Mutating a minibinder against a bacterial single-stranded DNA-binding protein

The target was the single-stranded DNA-binding protein of Glaesserella parasuis, or possibly one domain of it. Proteins of this family shield exposed DNA during replication and repair.

Target sequence: MSSLNEVRIIGYVGQDPELRSTPNGDLVCNFSVATSEEWTDKISGEKMKHTEWHRVVLFRGLAEVAKNFLRKGSQVFVSGKLKTNKWTDANGIERAIVQIQGDNLILLGGNQSREPVSIQPQNASDVPDSDIPF

The site combined hydrophobic strand residues (Ile10, Phe77 and Leu105 through Leu108) with a helix bearing Leu62, Val65 and Phe69. Around them lay Arg8, Arg71, Ser74, Asn104, Gly109 and Gly110. The binder had 82 residues and met this surface with three helices.

Starting binder: DESEEFIAFLESQLENARSFKRQFEIRKERYADDDDEEQQEFYDEMIRIFSNAIEKYEALLEKLRSSDSESALDVFKRVLFQ

All structures and binding effects described here were computed, not measured. Each variant carried mutations in the binder and was compared with the reference, the best design up to that point.

The first variant combined Ala53Asp and Lys56Phe, and its predicted affinity was far lower. Both original residues, on the second helix, had grazed the target's Leu108. The variant could not be placed reliably, so its contacts were unknown, but burying aspartate's charge beside a leucine may have been costly.

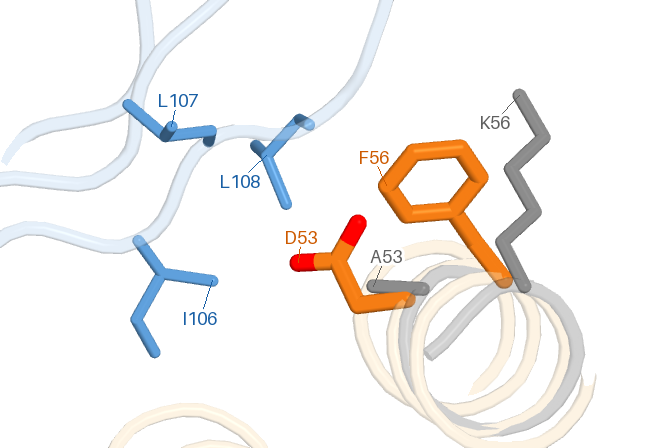
Ala53Asp and Lys56Phe, laid onto the earlier pose near target Ile106, Leu107 and Leu108, with old side chains gray, new ones orange and target residues blue. Only one of the repeated predictions is pictured each time, with dashes for its possible hydrogen bonds; only those that persist from model to model count as bonds in the text.

Gln23Leu with Phe81Tyr left the modelled interaction about as strong as before. On the first helix, leucine gave up glutamine's hydrogen bond to target Arg8. On the third, tyrosine's hydroxyl could do what phenylalanine could not, and a hydrogen bond to the backbone of target Phe69 appeared. Gain and loss may have cancelled, and the reference stayed.

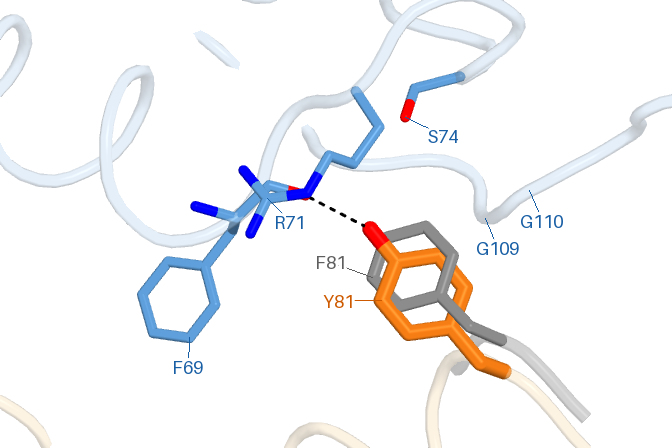
Phe81Tyr beside target Phe69, Arg71, Ser74, Gly109 and Gly110.

Phe9Arg and Arg27Val were together predicted to destabilize the complex. Binder Arg27 had sat near the like charge of target Arg8, while binder Phe9 had rested against target Val65. No dependable pose emerged, but putting a charge on that hydrophobic patch plausibly outweighed any relief from repulsion.

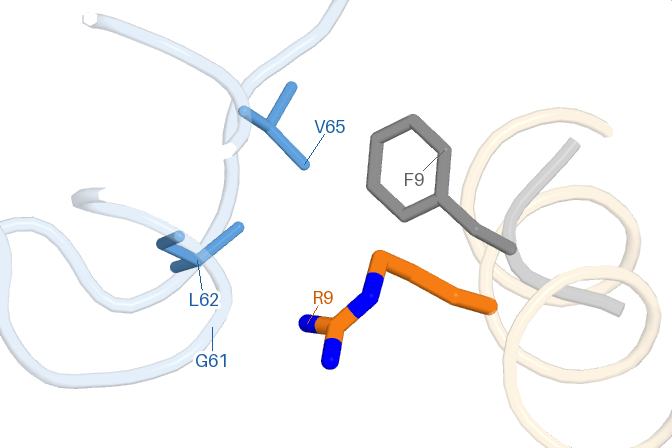
Phe9Arg near target Gly61, Leu62 and Val65.

With Gln23Glu and Leu80Met, predicted affinity was higher. Glutamate turned the hydrogen bond with target Arg8 into a salt bridge. Methionine lost leucine's backbone hydrogen bond to target Gly110 and only brushed Leu107 and Gly109, so the charge pair seemed the likelier benefit. Both mutations entered the reference.

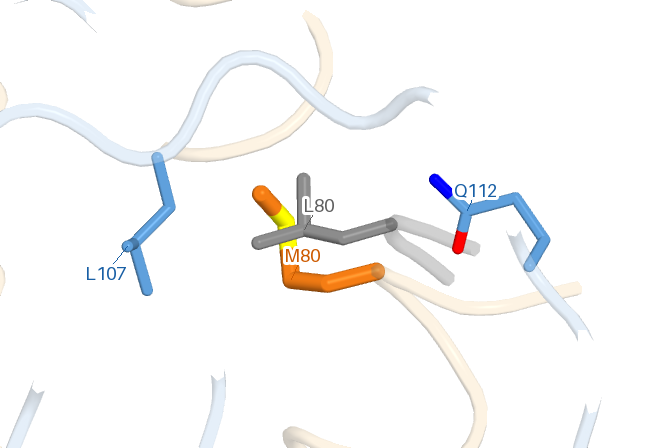
Leu80Met with target Leu107 and Gln112.

A variant carrying Glu23Gln, Ile49Val and Ala53Leu was far inferior by the score. It had no trustworthy pose. It removed the charge facing target Arg8 and reshaped the surface against target Leu108, shortening one side chain and enlarging another. Any of these changes could have been responsible.

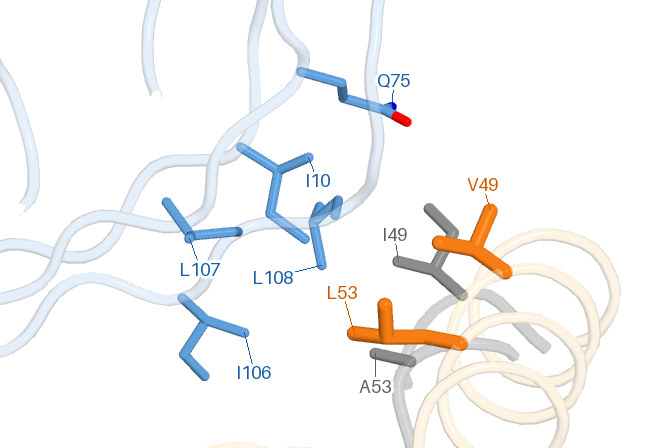
Ala53Leu and Ile49Val near target Ile10, Ile106 and Leu108.

Phe9Val, Gln13Leu and Ala17Ile, all on the first helix, made the modelled interaction weaker. Isoleucine made fuller contact with target Ile106 than alanine had, but leucine only skimmed target Leu105. Valine lost the aromatic ring's hold on target Leu62 and Val65, suggesting that binder position 9 needed reach as well as hydrophobicity.

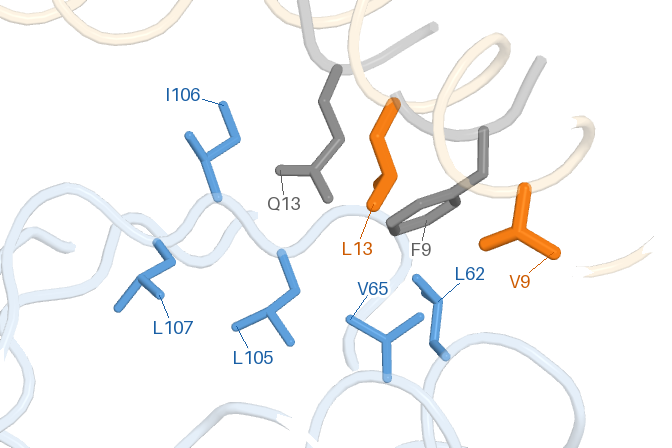
Gln13Leu and Phe9Val facing target Leu62, Val65 and Leu105 through Leu107.

For Gln13Leu, Glu23Ser and Phe76Trp together, predicted affinity was much lower. The binder's placement was uncertain, leaving the cause open. Serine could not form the salt bridge to target Arg8, and tryptophan may have been too bulky where phenylalanine had nestled against target Phe69 and Leu107.

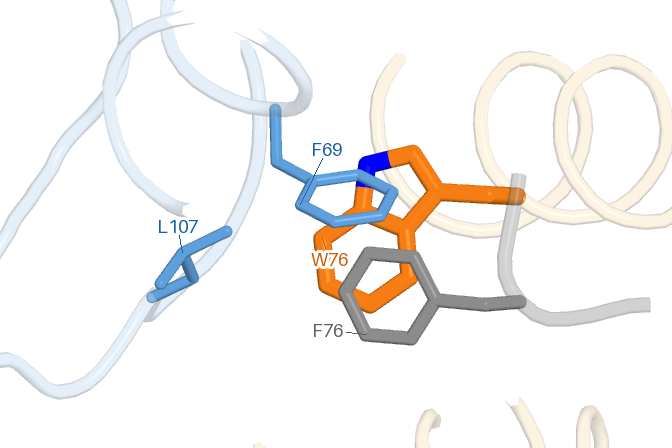
Phe76Trp next to target Phe69 and Leu107.

Tyr57Gln paired with Phe81Tyr was predicted to stabilize the complex. Glutamine preserved the hydrogen bond to the backbone of target Leu107 with a smaller side chain. Tyrosine hydrogen-bonded to target Ser74 and the Phe69 backbone while lying against Gly109 and Gly110. Elsewhere, binder Phe6 and Phe9 reached target Leu107, though binder Met46 left target Ile10. The tyrosine's polar contacts offered a plausible explanation, and both mutations were kept.

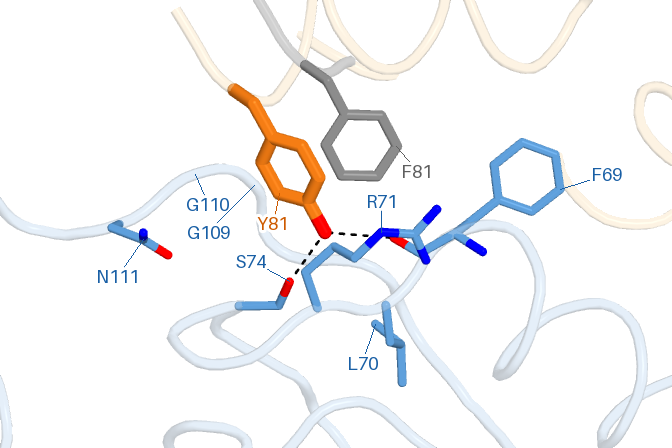
Phe81Tyr among target Phe69, Arg71, Ser74, Gly109 and Gly110.

Gln13Tyr and Tyr81Ala made the modelled interaction far weaker. Alanine had neither the ring nor the hydroxyl that had engaged target Phe69, Ser74 and the glycines, and tyrosine added bulk where glutamine had met target Ile106. With no credible pose, these remained only possible causes.

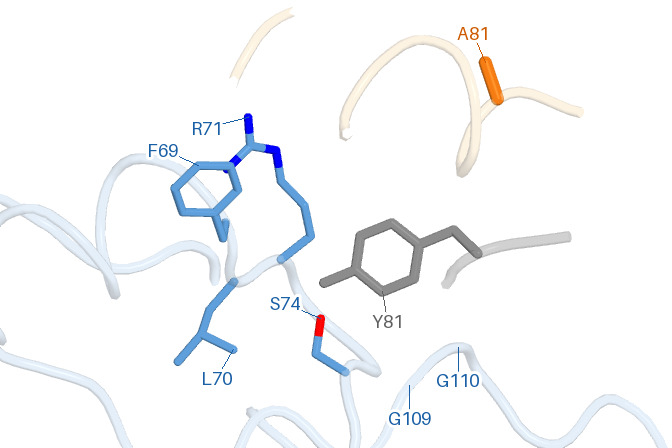
Tyr81Ala, laid onto the earlier pose near target Phe69, Ser74, Gly109 and Gly110.

The combination of Ala17Val, Glu23Gln and Met80Leu was predicted to destabilize the complex greatly. The salt bridge with target Arg8 reverted to a hydrogen bond. In this reference, methionine had touched target Gly109 and made a backbone hydrogen bond with Gly110, whereas leucine leaned on Leu107. Valine stayed against target Ile106, but binder Gln13 lost that contact and binder Gln57 lost its backbone hydrogen bond, hinting at a wider shift.

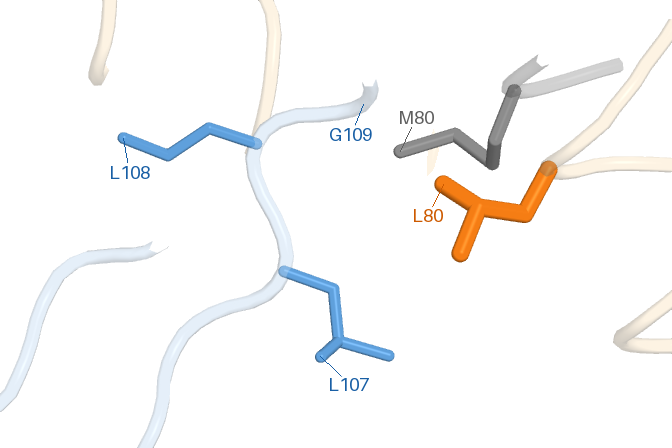
Met80Leu alongside target Leu107, Leu108 and Gly109.

Ala72Pro with Leu73Met proved inferior by the score. Methionine kept the contact with target Phe69 and added Asn68, while proline, like alanine, hardly met Phe69. Binder Phe6 and Phe9 lost contact with target Leu107 and Leu105, respectively. Proline lacks a backbone amide hydrogen and may have disturbed the third helix.

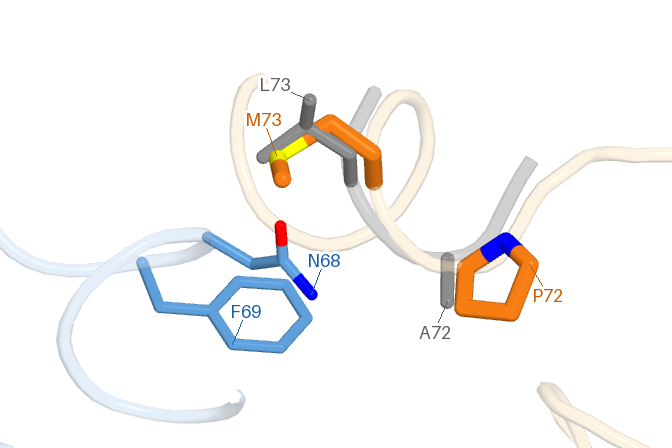
Leu73Met and Ala72Pro by target Asn68 and Phe69.

Val75Ile and Lys77Asp gave higher predicted affinity. Binder position 75 made no lasting contact with the target in either form. Lysine had placed a positive charge near target Arg71, and aspartate formed a salt bridge there instead, which probably explained the gain. This variant became the reference.

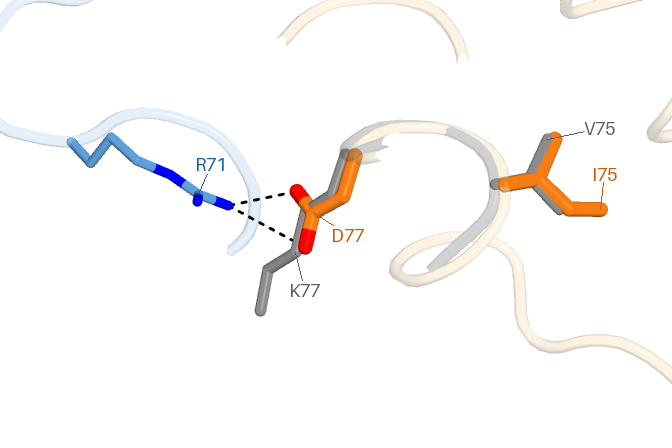
Lys77Asp and Val75Ile with target Arg71.

Phe6Met, Phe20Ile and Leu73Met left predicted affinity essentially unchanged. Met6 still lay against target Phe69, and Met73 again added target Asn68. Ile20 kept target Phe77 but gave up Arg8 and Ile106, while binder Phe50 and Met80 gained target Leu108 and Leu107, respectively. The packing seemed merely redistributed, and nothing was carried forward.

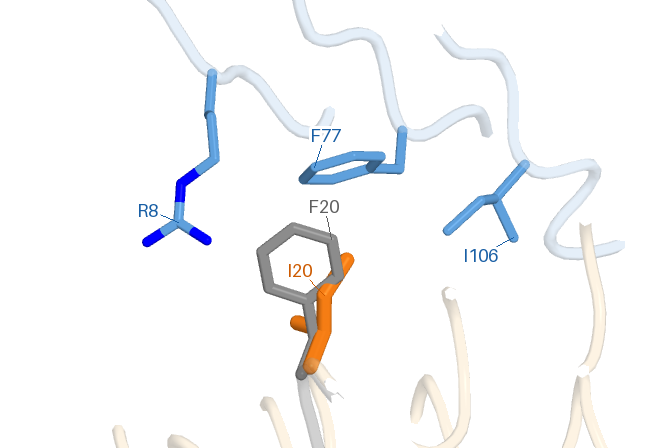
Phe20Ile opposite target Arg8, Phe77 and Ile106.

With Phe6Tyr and Ala53Leu, the modelled interaction became much weaker. Tyrosine stayed on target Phe69, and leucine touched target Ile106 as well as Leu108. However, binder Gln57 lost its hydrogen bond to target Leu107, and binder Phe9 and Ala17 lost contacts with the same strand. The larger residue at position 53 may have wedged the surfaces apart.

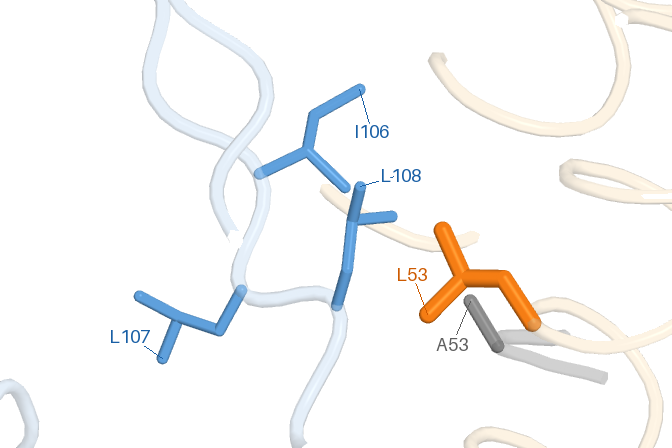
Ala53Leu against target Ile106, Leu107 and Leu108.

Gln13Met plus Asn16Glu was about level with the reference by the score. Hydrogen bonds to the target's Leu107 backbone and Asn104 gave way to simple packing against those residues. Methionine's flexible, hydrophobic chain may have compensated for the lost bonds, but the pair was not adopted.

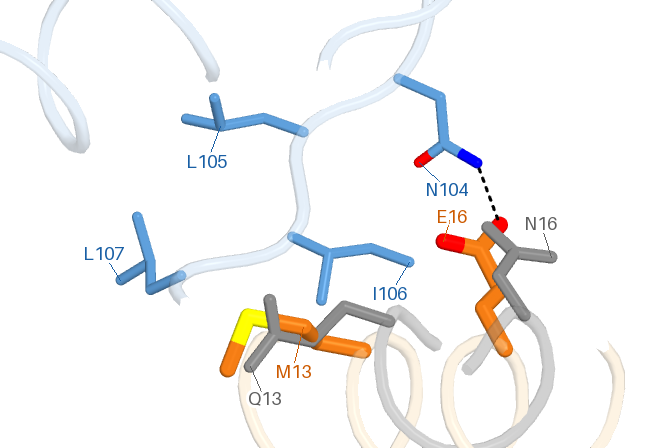
Gln13Met and Asn16Glu along target Asn104 through Leu107.

Phe20Ile, Glu37Lys and Leu73Met were jointly predicted to stabilize the complex. As before, Ile20 kept only target Phe77, Met73 spanned target Asn68 and Phe69, and binder Phe50 gained target Leu108. Position 37, on the second helix, had no persistent target contact. Unlike the earlier, neutral variant with Ile20 and Met73, this one retained Phe6 and carried Lys37, and the contacts did not reveal which difference mattered. All three mutations were kept.

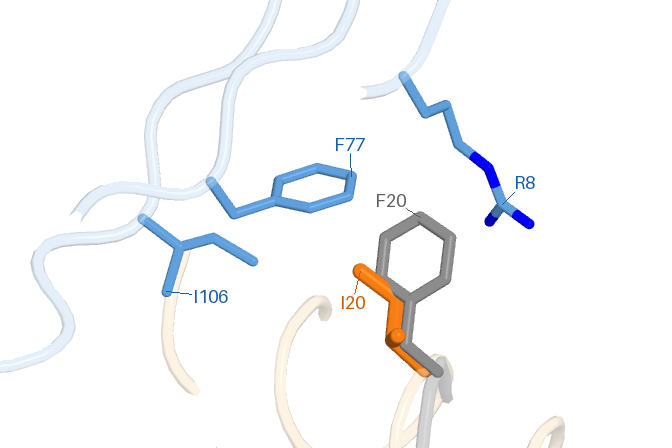
Phe20Ile near target Arg8, Phe77 and Ile106.

That variant was the best overall, far superior to the start by the score and with a confidently predicted interface. It carried Phe20Ile, Gln23Glu, Glu37Lys, Tyr57Gln, Leu73Met, Val75Ile, Lys77Asp, Leu80Met and Phe81Tyr.

Final binder: DESEEFIAFLESQLENARSIKREFEIRKERYADDDDKEQQEFYDEMIRIFSNAIEKQEALLEKLRSSDSESAMDIFDRVMYQ

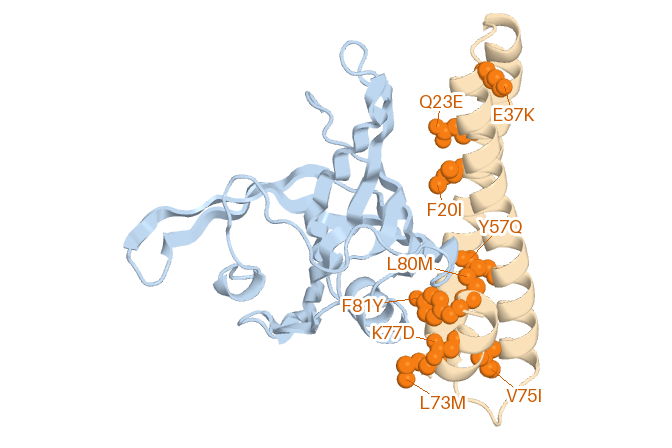
The final complex, with the target pale blue, the binder pale orange and side chains that differ from the start as orange spheres.

The predictions favored a hydrophobic center with matched polar groups around it, though mutations always came in combination and individual credit remained an inference. Binder Phe9 covered target Leu62, Val65 and Leu107. Binder Phe6, Met73 and Phe76 gathered around target Phe69, while binder Ile20, Ile49 and Phe50 together covered target Ile10, Phe77 and Leu108.

At the edges, the favored designs had acidic residues at binder positions 23 and 77, facing target Arg8 and Arg71. They also had glutamines at 13 and 57 bonding to the target's Leu107 backbone, Met80 beside target Gly110, and a tyrosine at 81 bonding to target Ser74 and the Phe69 backbone.

The predictions disfavored variants that enlarged the binder's Ala17 or Ala53, replaced Phe9 with something small or charged, removed the charge of Glu23, or put tryptophan at 76, alanine at 81 or proline at 72. Added bulk against the target's Ile106 and Leu108 looked especially risky, even when it made new contacts.